Substitutions in a minibinder against a Paramuricea clavata protein

The target is the transcobalamin-like C-terminal domain-containing protein of Paramuricea clavata, possibly just one domain of it.

Target sequence: MVAVSTISVSVELVFANYTNANFIPAMTLSVSEGTKAFEILEMASQQNPCYRFQFQTFSIGRFITRICCLEQDPSADFYWLLYKNGQLSHLGVDVLTPANGDTITFKYQNV

Starting binder sequence: QIKELIAKLKKALDEMGDDPISPEDEELYLKFIKILIKLLEAAEAEESGEEESLSEEELEELIKEGEKIEKMMKERIEEKRRQ

Computed backbone of the complex, before any changes:
């Protein structure tokens, strides 16, 4: 029998040009220890259609290009960025591994 | 070449390790990430033969920005290590 440690991770969406609270509720998920940010977003998308997403695969990893109804807009410099506990992550969705109690945030913002 | 610059930027990211990005460095890192994404998009367009959204002049400016941001990141990393 293999014991699986589970942790609690929250995921949320932030729309930088909108000043009110997100109209899409944050989600708290029970995941295996070691689960990457990409997998957490996948789990959220399976439970809530507002977390459905698209991505593009590049040589250095996958980058999220759309969540819900908002596609990145390169001509206006709007992109989906990843934060952990309110701090910008330089680690991509394939690498960032949240710990128990962490909140990861996908933020649509002008960069 | 675009791919060589991407590799240099990736190496700079790897040298940061897992250290959290401080609030005073956020603007620098946002610009770094934007330039990296734009270079990745340009490299994919070149390889696929799809129509590039950037003019030749815009691409030359992007490459110059990439070289500049790499230098700024390396200097910032070194500065923090001296503290």
């Amino acid at each position: 029998m293999v014991a699986v440690s589970t942790i609690s991770v929250s995921v949320e969406l932030v729309f930088a040009n909108y000043t009110n609270a997100n109209f899409i509720p944050a989600m708290t998920l029970s995941v295996s220890e070691g689960t990457k940010a990409f997998e957490i977003l996948e789990m959220a998308s399976q439970q809530n259609p507002c977390y459905r997403f698209q991505f593009q695969t590049f040589s250095i990893g996958r980058f999220i290009t759309r969540i819900c109804c908002l596609e990145q807009d390169p001509s206006a410099d709007f992109y989906w960025l990843l934060y952990k506990n309110g701090q910008l992550s330089h680690l991509g969705v394939d690498v960032l591994t949240p710990a128990n109690g962490d909140t990861i945030t996908f933020k649509y913002q002008n960069v | 070449q675009i791919k060589e610059l991407i590799a240099k930027l990736k190496k700079a990211l790897d040298e940061m390790g897992d250290d959290p990005i401080s609030p005073e460095d956020e603007e620098l890192y946002l610009k770094f990430i934007k330039i990296l994404i734009k270079l990745l998009e340009a490299a994919e367009a070149e390889e696929s033969g799809e129509e590039e959204s950037l003019s030749e002049e815009e691409l030359e400016e992007l490459i110059k920005e990439g070289e500049k941001i790499e230098k700024m990141m390396k200097e910032r990393i070194e500065e923090k290590r001296r503290q």

All structures and effects on binding here are a computational model's estimates, presumably reasonable but never measured.

1. Q: Binder Asp18, in a loop, lightly touches target His90 and Leu91. What does D18F do? A: It is expected to reduce affinity greatly. Phe18 only grazes His90, and despite new packing elsewhere, binder Glu26 loses its hydrogen bond to target Tyr83. The ring may disturb the loop without finding a place to bury itself.

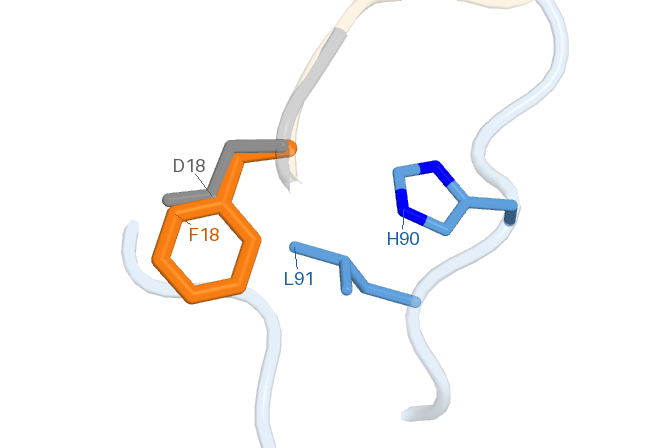
D18F near target His90 and Leu91, with the old side chain gray, the new one orange and target residues blue. Only one of the repeated predictions is pictured each time, with dashes for its possible hydrogen bonds; the text counts only contacts that most of the models share.

2. Q: Met16 in the binder's first helix rests on target His90, and Leu40 in its second on target Phe58, Ile60 and Phe63. How does M16L with L40Q fare? A: The predicted effect is negative. Leu16 keeps His90, but Gln40 loses Phe63. A polar amide probably suits this hydrophobic patch poorly, though neither substitution is tested alone.

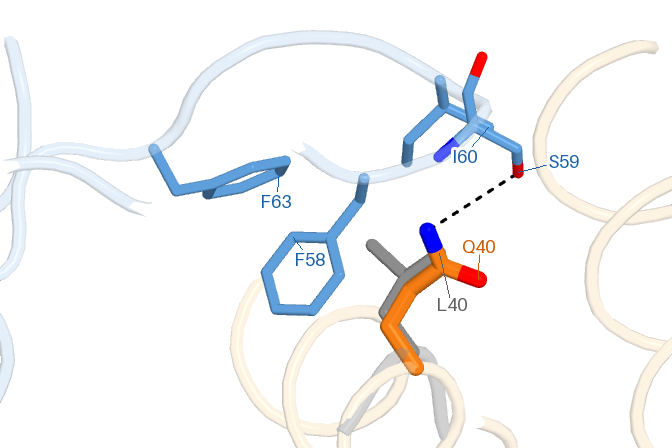
L40Q beside target Phe58, Ile60 and Phe63.

3. Q: Binder Lys38 forms a salt bridge with target Asp77 and a hydrogen bond to the backbone of target Pro74. What if K38I accompanies L40I, at the hydrophobic patch? A: This mutant is predicted to be strongly deleterious. It cannot be placed reliably on the target, so its contacts are unknown. Either the lost charge or the altered branching could be responsible.

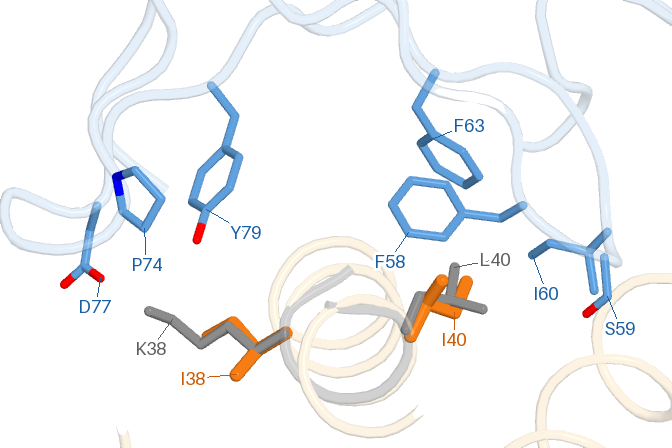
K38I and L40I with target Phe58, Ile60, Phe63, Pro74 and Asp77.

4. Q: Binder Ile37, in the second helix, lies against target Phe63 and Tyr79. What follows from I37L? A: It is expected to enhance affinity, and this mutant replaces the starting design as the parent. Leu37 meets the same two rings, so the contacts offer no clear explanation. Leucine's greater preference for helices may help.

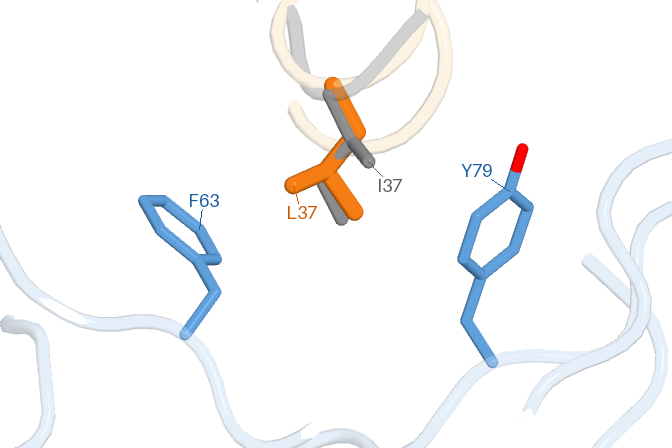
I37L beside target Phe63 and Tyr79.

5. Q: Binder Leu30 contacts target Leu81, Leu88 and Val111, while binder Leu37 contacts target Phe63 and Tyr79. What about L30A with L37T? A: The pair is predicted to be deleterious. Ala30 hardly reaches its neighbors, and Thr37 loses Phe63. Small, polar threonine plausibly covers the aromatic surface less well, but its effect is not isolated.

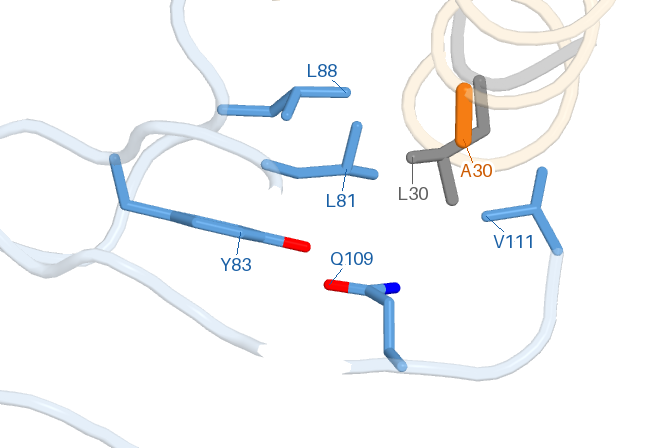
L30A with target Leu81, Leu88 and Val111.

6. Q: Binder Lys10 leans on target Ile60, and binder Glu26 touches target Leu88 while hydrogen bonding to target Tyr83. What do K10M and E26Q do? A: Together they are expected to reduce affinity. Both positions keep their packing, but the Tyr83 bond disappears. That loss need not be the cause, since two charges also go.

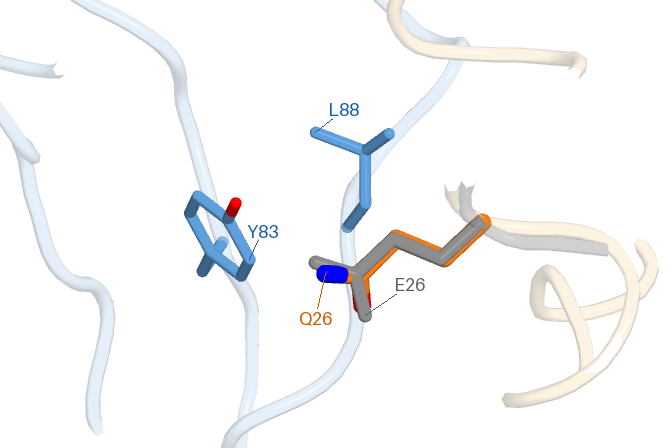
E26Q near target Tyr83 and Leu88.

7. Q: Binder Leu30 sits against target Leu81, Leu88 and Val111, and binder Glu41 skims target Gln56, Phe58 and Gln72. How does L30H with E41K compare? A: Its predicted effect is negative. His30 loses Leu88, and Lys41 brushes only Phe58. Hydrogen bonds form elsewhere, but binder Ile33 comes away from Leu81 and Leu88, suggesting that a polar ring may disrupt this hydrophobic cluster.

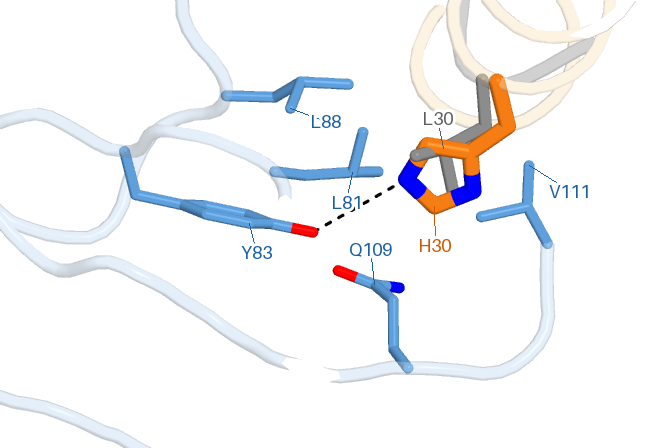
L30H with target Leu81, Leu88 and Val111.

8. Q: Binder Ile6 just reaches target Ile60, and binder Leu40 covers target Phe58, Ile60 and Phe63. What comes of I6V with L40M? A: Affinity is expected to fall. Val6 has no stable target contact, while Met40 retains all three partners. Flexible methionine may fit less snugly, or valine may weaken the first helix.

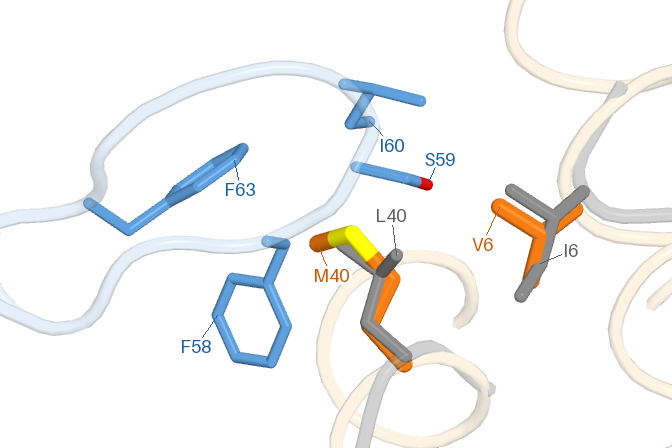
I6V and L40M near target Phe58, Ile60 and Phe63.

9. Q: Asp19, in the binder's loop, makes glancing contact with target His90. Does D19S matter? A: It is predicted to be neutral and is not kept. Ser19 touches His90 just as lightly, so the charge here probably contributes little.

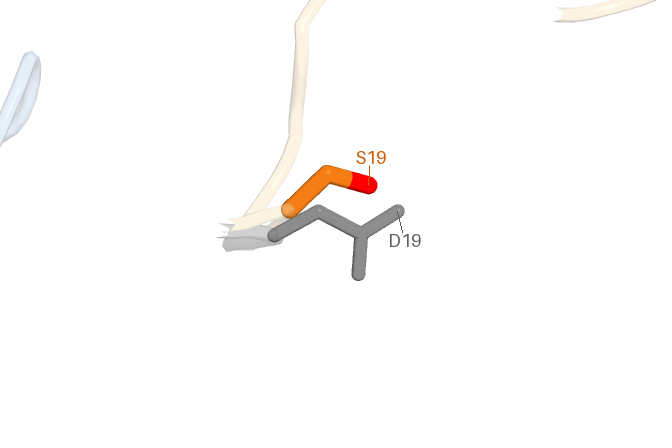
D19S, with no target residue close enough to draw.

10. Q: Binder Leu30 meets target Leu81, Leu88 and Val111, and binder Leu40 meets target Phe58, Ile60 and Phe63. What happens with L30I and L40M? A: The predicted effect is strongly negative. Both keep their partners, but binder Ile33 loses Leu81. The drop exceeds that of the earlier L40M mutant, hinting that isoleucine's branching near the backbone is awkward at position 30.

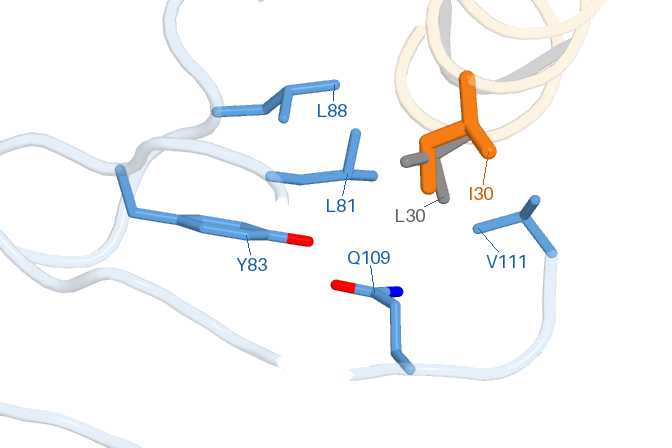
L30I beside target Leu81, Leu88 and Val111.

11. Q: Binder Leu30 has those same three partners, while binder Glu41 grazes target Gln56, Phe58 and Gln72. What about L30A with E41T? A: This mutant is predicted to be beneficial and becomes the parent. Ala30 touches its neighbors only lightly, Thr41 skims Phe58, and binder Glu26 loses its bond to target Tyr83, so contacts do not explain the gain. The result does point to L37T as the likely liability in mutant 5.

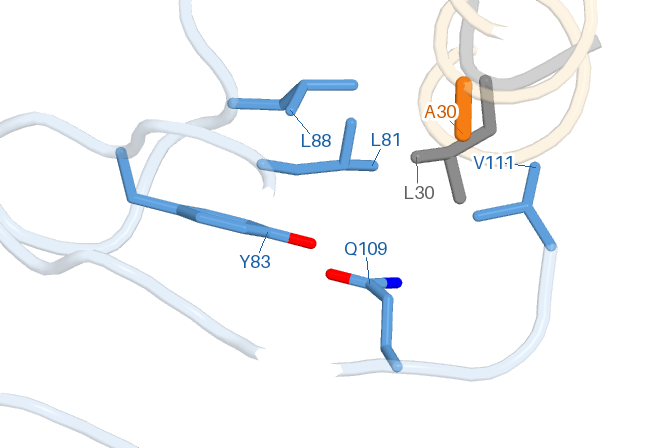
L30A near target Leu81, Tyr83, Leu88 and Val111.

12. Q: Binder Ala12, in the first helix, has no lasting target contact, and Tyr29, in the second, brushes target Leu88. How do A12V and Y29M fare? A: They are expected to enhance affinity, and both are carried forward. Val12 stays off the interface, while Met29 settles against target Leu88 and His90. Binder Glu26 gains a hydrogen bond to the Leu88 backbone, though binder Ile21 loses Leu88. Methionine may fit where the rigid ring could not, but Val12 could also contribute.

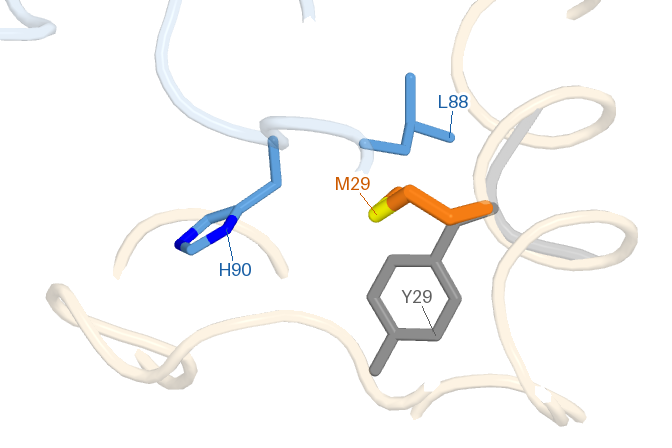
Y29M beside target Leu88 and His90.

13. Q: Binder Asp18 lightly contacts target His90 and Leu91, as binder Ala30 does target Leu81, Leu88 and Val111. What do D18H and A30Y bring? A: A large reduction in affinity is predicted. His18 packs against Leu91, and Tyr30 engages all three neighbors and hydrogen bonds to target Tyr83. However, binder Glu26 loses Leu88 and binder Leu37 loses target Phe58, so the added bulk may shift the binder.

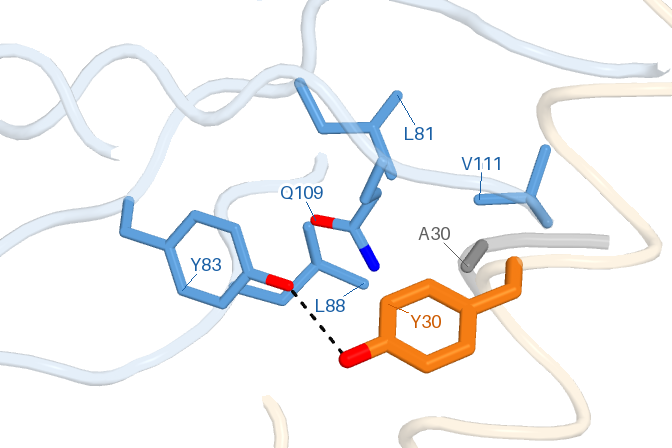
A30Y with target Leu81, Tyr83, Leu88 and Val111.

14. Q: Binder Gln1 makes no consistent target contact, and binder Thr41 just reaches target Phe58. What is the effect of Q1S with T41Q? A: The pair is predicted to be neutral, and the parent stays. Ser1 remains free, Gln41 rests on Phe58, and binder Ile33 loses target Leu88. The gain and loss may cancel.

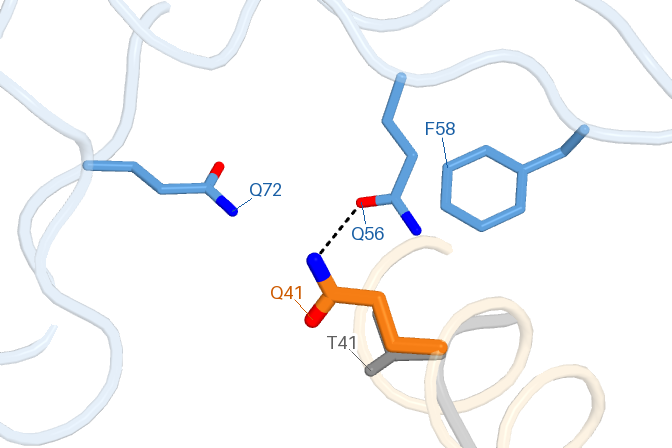
T41Q near target Gln56, Phe58 and Gln72.

15. Q: Binder Asp18 skims target His90 and Leu91, while binder Glu26 lies against target Leu88 and bonds to its backbone. What about D18W with E26D? A: The mutant is predicted to be highly deleterious. Trp18 only grazes His90, and the shorter Asp26 keeps the packing without the bond. Binder Ile21 and Ile33 lose His90 and Leu88, respectively. A ring at position 18 is again a plausible cause.

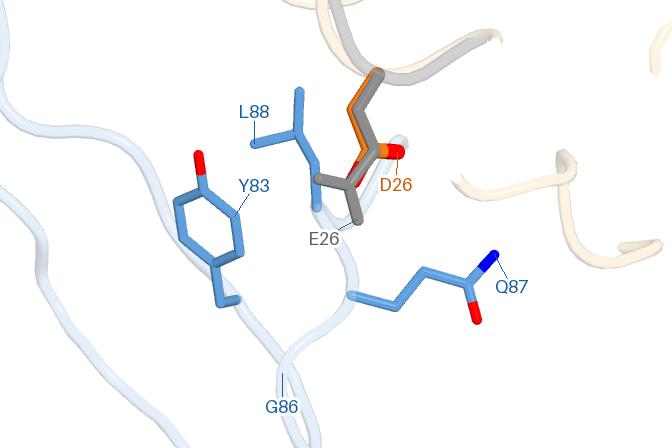
E26D beside target Tyr83, Gln87 and Leu88.

16. Q: Ile21, in the binder's loop, rests on target His90, and binder Thr41 brushes target Phe58. How does I21V with T41E compare? A: Expected affinity is about the same, and neither substitution is kept. Val21 holds His90 and Glu41 packs against Phe58, perhaps offsetting the contacts that binder Ile33 and Leu37 lose with target Leu88 and Phe58.

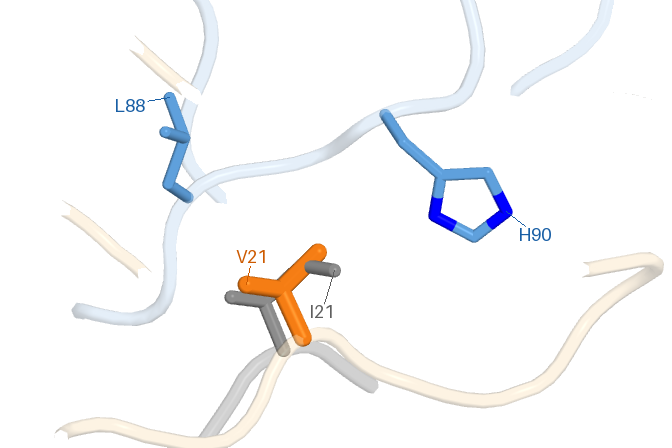
I21V near target Leu88 and His90.

17. Q: Binder Met29 spans target Leu88 and His90, and binder Ala30 hardly reaches target Leu81, Leu88 and Val111. What follows from M29W with A30L? A: The predicted effect is neutral, leaving the parent in place. Trp29 keeps only His90, while Leu30 regains close contact with all three neighbors. That may balance the losses, which include binder Glu26's bond to Leu88.

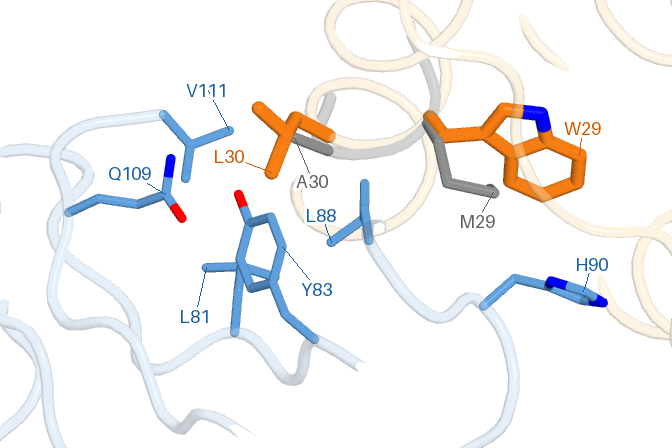
M29W and A30L with target Leu81, Leu88, His90 and Val111.

18. Q: Binder Glu26 contacts target Leu88 and hydrogen bonds to its backbone. What does E26A do alone? A: It is predicted to be neutral and is not adopted. Ala26 merely grazes Leu88, while binder Ile21 regains contact there. The hydrogen bond appears dispensable, perhaps because this packing compensates.

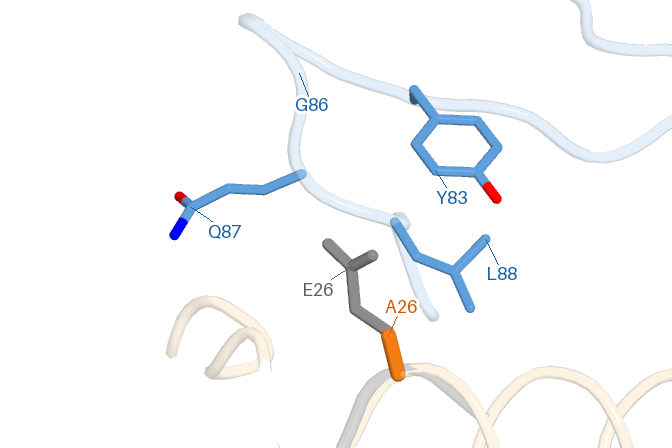
E26A near target Tyr83, Gln87 and Leu88.

The best design is mutant 12, which carries A12V, Y29M, L30A, I37L and E41T and is predicted to bind far better than the starting binder.

Final sequence: QIKELIAKLKKVLDEMGDDPISPEDEELMAKFIKILLKLLTAAEAEESGEEESLSEEELEELIKEGEKIEKMMKERIEEKRRQ

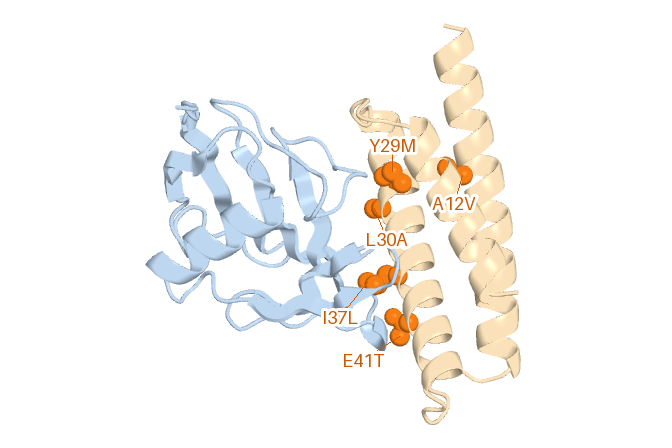
The final complex, with the target pale blue, the binder pale orange and side chains that differ from the start as orange spheres.

The predictions favor a binder whose second helix lays aliphatic side chains across two hydrophobic areas of the target. Binder Leu36, Leu37 and Leu40 cover the area formed by target Phe58, Ile60, Phe63 and Tyr79, flanked by binder Lys10 and Glu44. Binder Met29 and Ile33 cover the area around target Leu81 and Leu88. Target His90 gathers binder Leu13, Met16, Ile21 and Met29, plus a backbone hydrogen bond from binder Gly17. Binder Lys34 and Lys38 supply positive charges for target Asp77.

On the binder, the predictions prefer leucine at 37 and 40, methionine at 29 and alanine at 30, although only Leu37 is supported by a single substitution. Positions 19 and 41 tolerate some polar alternatives, and 26 accepts alanine. The changes to avoid are aromatic rings at 18 and, judging from paired substitutions, threonine at 37, replacement of Lys38 or Leu40, and histidine, isoleucine or tyrosine at 30. Extra contacts at one position bring no predicted benefit when they come with widespread loss of packing along the helix.